# Side-chain recognition between a minibinder and a response regulator receiver protein

A phenylalanine set directly beside an aspartate, an aromatic ring next to a negative charge, marked the site on the target, a response regulator receiver protein from Magnetococcales. Every structure and binding effect described here was computed, and none was measured.

Target sequence: MATVLIIDDDMAVRELLRQILEDDGHDVTEASDGLEGVRSYQERQTDIIITDMLMPEKDGVEVIMELREFAPTARIIAISGGGRGLDAHFNLRVAEDFGAITTLAKPFTRNEVLAAVQSLLEIV

Starting minibinder, 89 residues: MEKLTPEEKREVFRNAFRFLTSNNIIPDYKSPDVLELARNGYTREEILERVKELREITENPELKELAYNPEIIKFAQIALAVALEQFKQ

The predicted pose of the binder on its target:
Amino acid sequence: MATVLIIDDDMAVRELLRQILEDDGHDVTEASDGLEGVRSYQERQTDIIITDMLMPEKDGVEVIMELREFAPTARIIAISGGGRGLDAHFNLRVAEDFGAITTLAKPFTRNEVLAAVQSLLEIV
Amino acid sequence: MEKLTPEEKREVFRNAFRFLTSNNIIPDYKSPDVLELARNGYTREEILERVKELREITENPELKELAYNPEIIKFAQIALAVALEQFKQ
């Protein structure tokens, strides 16, 4: 069991991730944008953060940059389906350069989500 | 280069990344030439001022042709490298 914060402006994606993670026994908190996500983490730190890369006001890398200022060991999964002209693969490479530990491309399966979470829990 | 504040690092990243992704430009921000310029080629003030130009181009369709200017593309890649180098400090 882990605590997980989901940051994604797409309600359908958040609902899917929440269902997958809660069914596996994890405790889930949601945020609909990067500002809410950073505030939520500051008030209640979670074991894992899942953040979308491309969001209207604050991109996922900006979330990573801000979290690293006060939580340098935060365990972060970046997700992306592409956008603004580039494919998901490239957007996720940028996320890794800025400190995302693992990545998920949209569309993702239940098993891919759970494997990503498990891999971060094993790092300790 | 002088250390950027956390807000300045995010501003540099945001303006460079959005310029590159909005214009379908795959950046080369890790080559030795780009990294050298990111470390030594600009002052803090120069970077912060020039990334505003990237934002203007991104937000203004009538400036779209500037997005194909090699010097502006080169600068955007350098700015992304600056953000990365500053983040790793």

That phenylalanine, Phe98, formed a nonpolar surface with the target's Val61, Met65, Phe90 and Val94, bordered by acidic residues including Asp59, Glu62, Glu66 and Asp97. The binder met it with helix 1, the following loop and helix 5. Each step mutated the incumbent, the best design up to that point, and was judged against it.

## Step 1: K9I

The helix 1 mutation K9I was favored by the calculation and entered the incumbent. Lysine and isoleucine alike only grazed the target's Met65, so direct contacts did not explain the gain. Elsewhere, the binder's Arg18 gained a hydrogen bond to the target's Glu57 backbone, and its Arg10 no longer lay near the like charge of the target's Lys58, suggesting an indirect benefit.

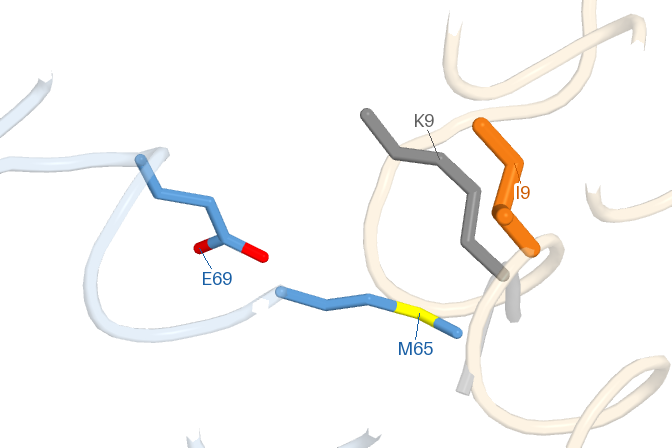
K9I is shown near target Met65 and Glu69, with the old side chain gray, the new one orange and target residues blue. In every panel, a dashed line is a polar contact in that particular model; the description keeps to bonds found in a majority of the models.

## Step 2: R10V

Predicted binding was weaker with R10V, also in helix 1, and Arg10 was retained. The arginine had formed salt bridges with the target's Glu66 and Glu69 while resting against Met65. Valine touched Glu62 and Met65 but could not pair with either charge, a loss that probably outweighed the contacts gained elsewhere.

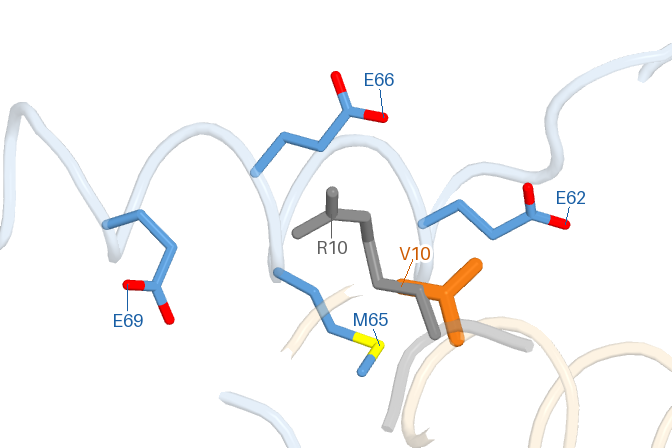
R10V is shown with target Glu62, Met65, Glu66 and Glu69.

## Step 3: P6Y and T21N

The calculation disfavored the helix 1 pair P6Y and T21N, and neither was kept. Where proline had touched the target's Glu69, Tyr6 added hydrogen bonds to the backbone of Met65 and Glu66. Asn21 traded threonine's contact with the target's Leu86 for one with Leu54 and a hydrogen bond to Asn91, while the binder's Arg10 lost its packing against Glu66. The new bonds may not have repaid the cost of removing water from polar groups, but neither mutation was tested alone.

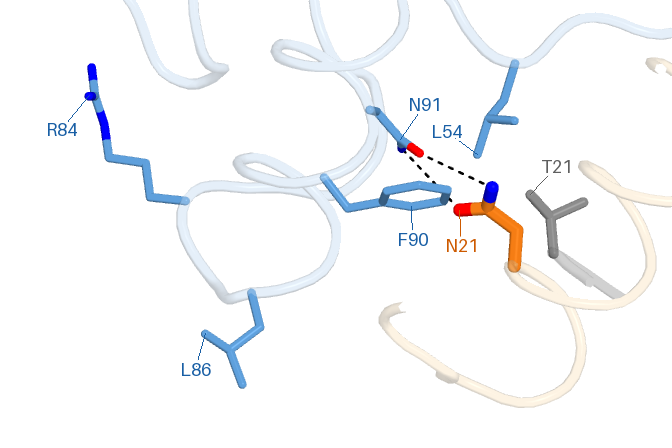
T21N is shown with target Leu54, Leu86 and Asn91.

## Step 4: K30N and K88R

Combining K30N in the loop with K88R in helix 5 left predicted binding about the same, and the incumbent stood. Asn30 gave up lysine's salt bridge to the target's Asp97, while Arg88 formed one where Lys88 had scarcely reached. One ion pair plausibly substituted for the other.

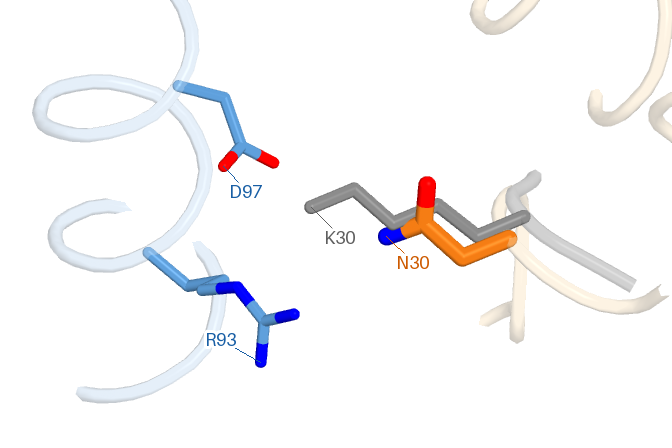
K30N is shown with target Arg93 and Asp97.

## Step 5: L84I

L84I, in helix 5, was expected to reduce affinity greatly and was set aside. Leu84 had lain against the target's Asp97 and Phe98, whereas the variant could not be placed reliably on the target. Isoleucine branches closer to the backbone than leucine and may have fitted poorly among this incumbent's side chains.

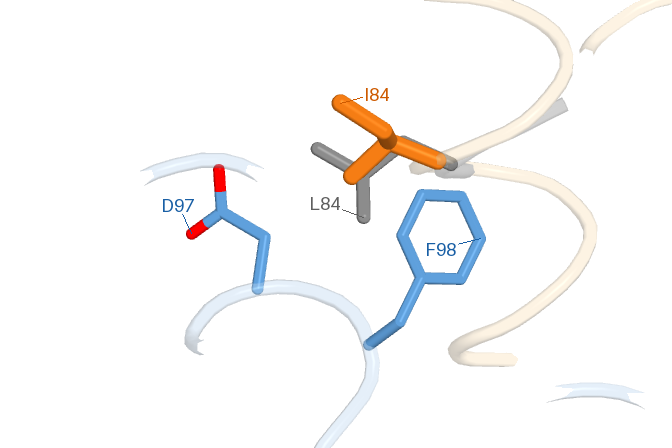
L84I is shown with target Asp97 and Phe98.

## Step 6: F87A

Predicted binding was far weaker with F87A, so Phe87 stayed. Its ring had extended from helix 5 to the target's Met65, Arg68 and Phe98, and the alanine variant yielded no dependable complex. A methyl group presumably could not replace the broad face that a ring offers to methionine and to another aromatic residue.

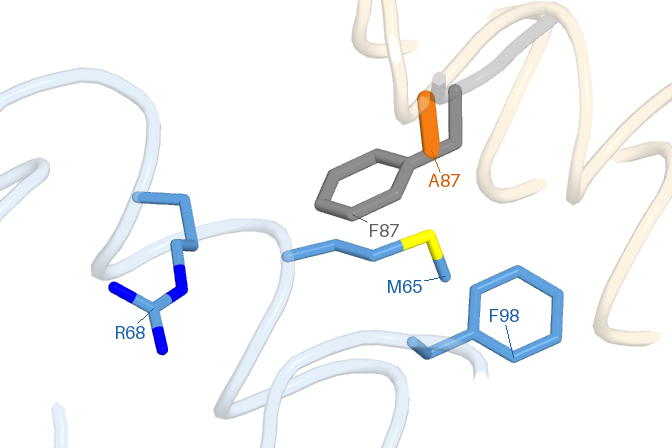
F87A is shown with target Met65, Arg68 and Phe98.

## Step 7: F13G and A83S

Together, F13G in helix 1 and A83S in helix 5 were expected to enhance affinity, and both were carried forward. Phe13 had touched the target's Val61, Met65, Val94 and Phe98; glycine made no lasting contact. Ser83, like the alanine before it, only brushed the target.

The binder's Phe17, however, now reached Met53 and Val61, and its Leu80 reached Phe98, although its Pro6 lost contact with Glu69. Removing a bulky ring may have let neighboring side chains settle more closely, but the contributions of the two mutations could not be separated.

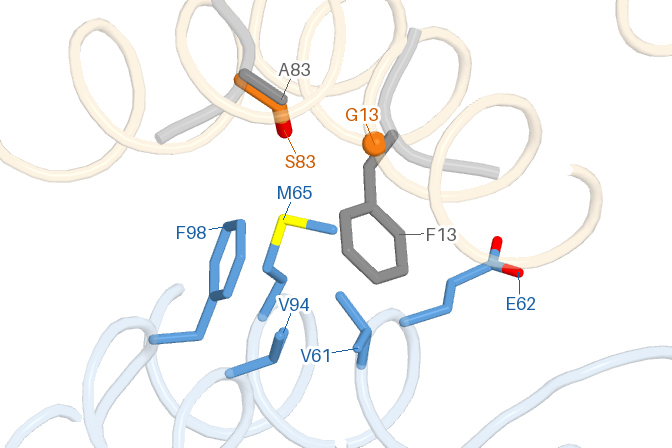
F13G and A83S are shown with target Val61, Met65, Val94 and Phe98.

## Step 8: L84I

Applied to the new incumbent, L84I made little difference to predicted binding, and Leu84 was retained. Isoleucine preserved the contacts with the target's Asp97 and Phe98, while the binder's Leu80 and Lys88 gained contacts with Val94 and Asp97, respectively. The contrast with step 5 suggested that the changes at positions 13 and 83 had made room for a different shape. The cost of a conservative mutation depended on its surroundings.

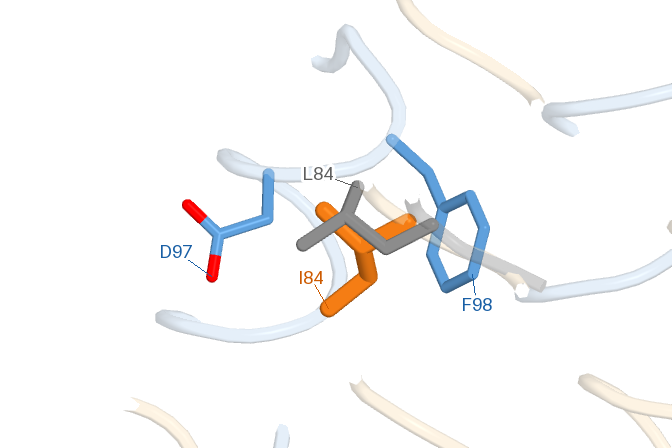
L84I is shown beside target Asp97 and Phe98.

## Step 9: S83V

S83V was strongly disfavored by the calculation and was dropped. Serine had only skimmed the target's Met65 and Phe98 from helix 5, whereas valine sat against Phe98. That added contact did not account for the loss. One possibility was that a larger, branched residue hindered the close approach of the two proteins.

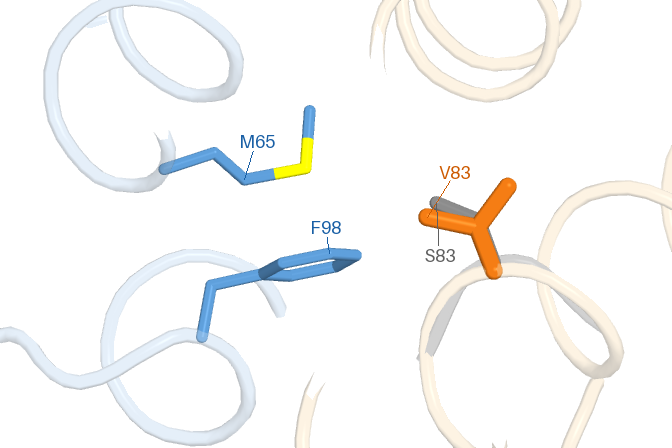
S83V is shown with target Met65 and Phe98.

## Step 10: F17T and P27F

With F17T in helix 1 and P27F in the loop, predicted binding was much weaker, and the incumbent remained. Phe17 had nestled among the target's Met53, Leu54, Asp59, Val61, Asn91 and Val94, of which threonine reached only the valines. Phe27 made glancing contact with the target's Phe90 and Arg93, where proline had rested on Phe90. An underfilled pocket was a likely cause, though the loop mutation could have contributed.

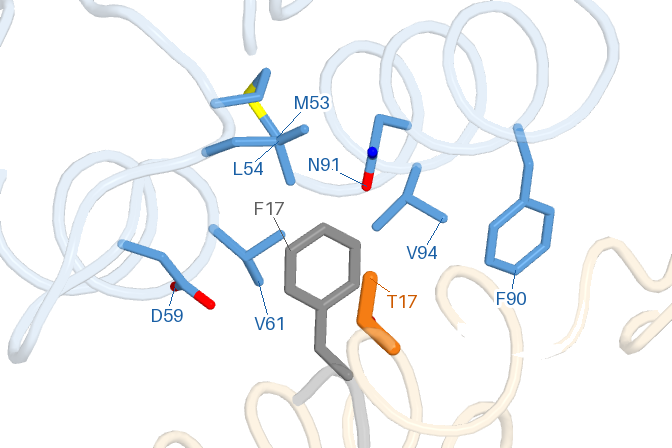
F17T is shown with target Met53, Leu54, Val61, Asn91 and Val94.

## Step 11: R18L and L84M

R18L and L84M were jointly expected to reduce affinity and were not adopted. From helix 1, Arg18 had formed a salt bridge with the target's Asp59 and a hydrogen bond to the Glu57 backbone, neither of which leucine could supply. Met84 maintained the helix 5 contacts with the target's Asp97 and Phe98. The lost polar interactions thus offered the simpler explanation, although no variant isolated them.

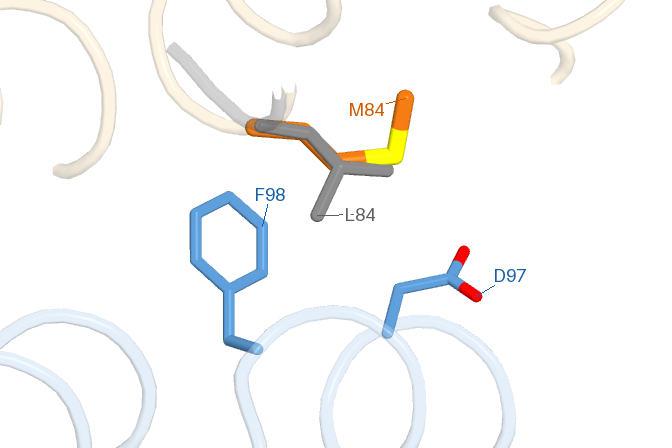
L84M is shown with target Asp97 and Phe98.

## Step 12: F87E

The calculation heavily disfavored F87E, and Phe87 again stayed. Without the ring against the target's Met65, Arg68 and Phe98, no trustworthy binding geometry emerged. Glutamate might in principle have paired with Arg68, but this result and that of alanine both pointed to a need for nonpolar bulk.

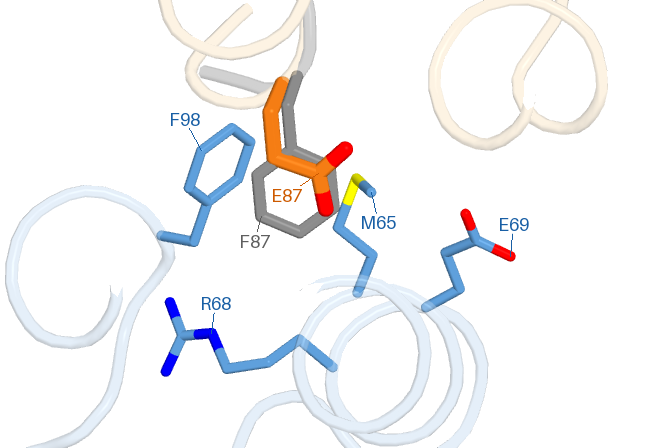
F87E is overlaid on the earlier design's pose, near target Met65, Arg68, Glu69 and Phe98.

## Step 13: F17K and K88I

Predicted binding was far weaker for F17K with K88I, and both were discarded. The variant's placement was too uncertain to assign contacts. In the incumbent, Lys88 had hardly touched the target's Asp97, whereas Phe17 filled the largely nonpolar pocket around Leu54, Val61 and Val94. Putting a charge there was the more probable liability, though position 17 was again changed only as part of a pair.

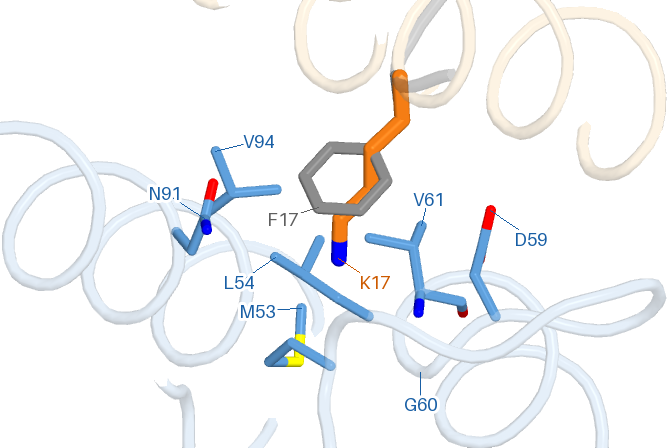
F17K is overlaid on the earlier design's pose, among target Met53, Leu54, Asp59, Val61 and Val94.

## Step 14: I26S

The loop mutation I26S was essentially neutral in the calculation and was not carried forward. Isoleucine had touched the target's Leu86 and Phe90. Serine kept only Phe90, and the binder's Tyr29 lost its own contact with that ring. Nonpolar bulk at position 26 therefore appeared dispensable.

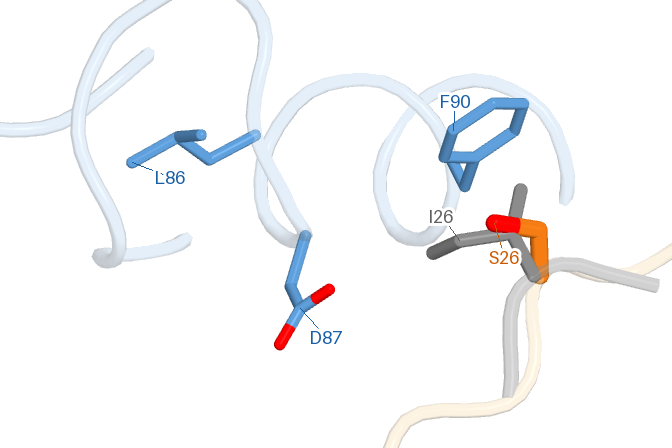
I26S is shown with target Leu86, Asp87 and Phe90.

## Step 15: P27F and F87W

Pairing P27F with F87W weakened predicted binding, leaving the incumbent in place. Phe27 retained proline's contact with the target's Phe90 and added Val94. Trp87 kept the partners of Phe87, reached the target's Glu69 and formed a hydrogen bond to the Phe98 backbone. These richer contacts did not explain the result; loss of proline's restraint on the loop, or crowding by the larger rings, may have offset them.

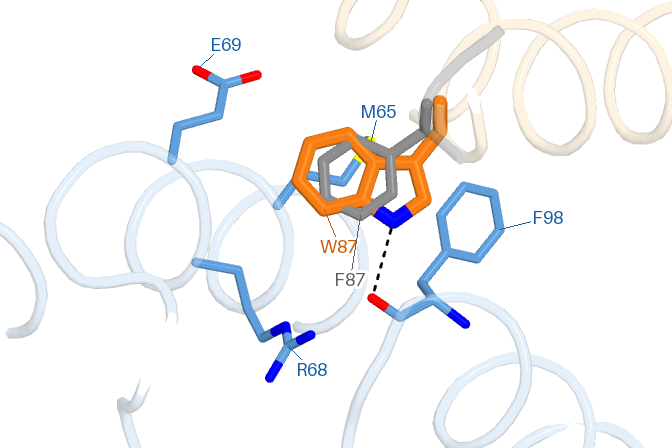
F87W is shown with target Met65, Arg68, Glu69 and Phe98.

## Step 16: I26D

Predicted binding was stronger with I26D, which joined the incumbent. Aspartate gave up isoleucine's contact with the target's Leu86, stayed against Phe90 and formed a salt bridge with Arg93. Because uncharged serine had brought no gain at this loop position, the benefit probably came from charge pairing.

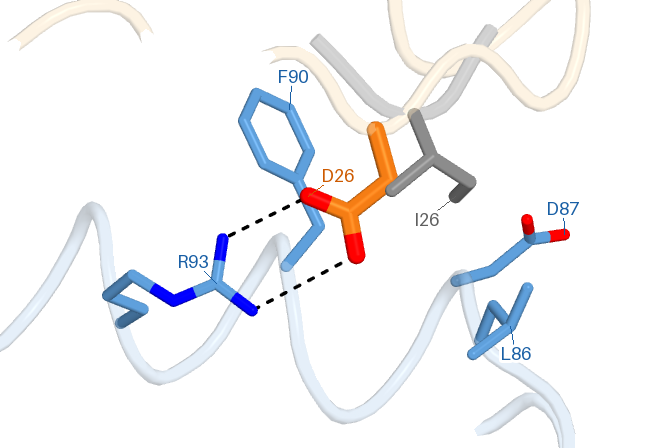
I26D is shown with target Leu86, Phe90 and Arg93.

## Step 17: Y29D and L84E

Y29D in the loop and L84E in helix 5 were together expected to reduce affinity sharply, and neither was retained. Tyr29 had lain across the target's Phe90, Val94 and Asp97, forming a hydrogen bond to the last, while Leu84 had met Asp97 and Phe98. The variant gave no reliable bound arrangement. Both mutations would have brought negative charge near Asp97 while removing nonpolar surface, so either could have been responsible.

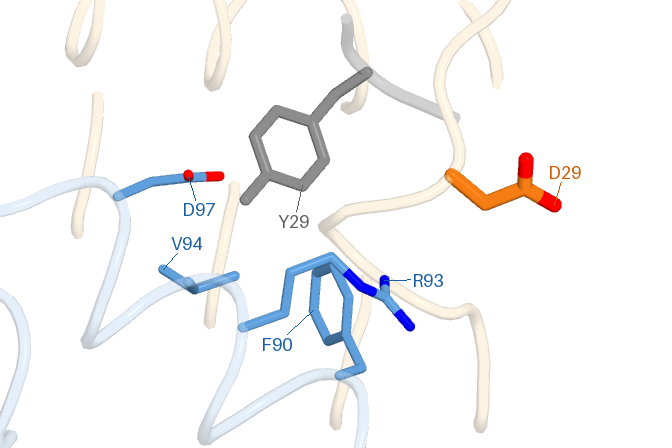
Y29D is overlaid on the earlier design's pose, beside target Phe90, Arg93, Val94 and Asp97.

## Step 18: L20F and N24Y

The combination of L20F in helix 1 and N24Y in the loop was favored by the calculation and was kept. Phe20 contacted the target's Phe90, as leucine had, now setting ring against ring. Tyr24 leaned on the target's Leu86, whereas asparagine had merely grazed Asp87. Better coverage of this nonpolar edge was a plausible reason, although neither mutation could be credited alone.

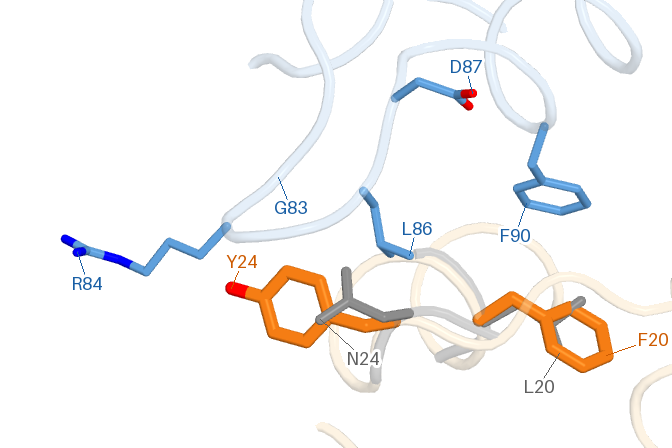
N24Y and L20F are shown with target Arg84, Leu86, Asp87 and Phe90.

## The resulting design

The best design came from step 18 and carried K9I, F13G, L20F, N24Y, I26D and A83S. Its predicted binding was far stronger than that of the starting design, and its interface was modelled with confidence.

Final sequence: MEKLTPEEIREVGRNAFRFFTSNYIDPDYKSPDVLELARNGYTREEILERVKELREITENPELKELAYNPEIIKFAQIALAVSLEQFKQ

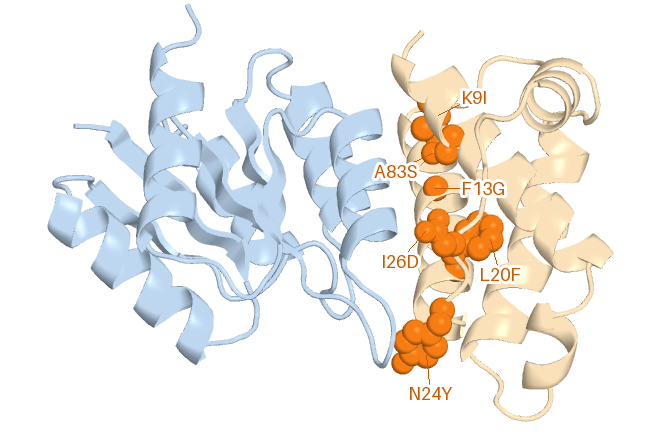
The final complex is shown with the target pale blue, the binder pale orange and side chains that differ from the start as orange spheres.

## What the target asked of a binder

The predictions favored a nonpolar center built from the binder's Phe17 in the pocket around the target's Leu54, Val61 and Val94, its Phe87 against Met65 and Phe98, and its Leu80 and Leu84 beside Phe98. Small residues, glycine at binder position 13 together with serine at 83, suited this arrangement. Around the target's Phe90 and Leu86, the preferred binder kept Pro27 and Tyr29 and added aromatic rings at positions 20 and 24.

At the rim, the predictions favored complementary charges: the binder's Arg10 with Glu66 and Glu69, its Arg18 with Asp59, its Asp26 with Arg93, and a basic residue within reach of the target's Asp97. The binder's Arg14 paired with Glu62 but was never varied.

The variants to avoid, by these calculations, had small or charged residues at binder positions 17 or 87, valine at 83, nonpolar replacements for Arg10 or Arg18, or acids facing the target's Asp97, although several of these were seen only in pairs. Extra bulk or hydrogen bonds did not by themselves ensure stronger predicted binding.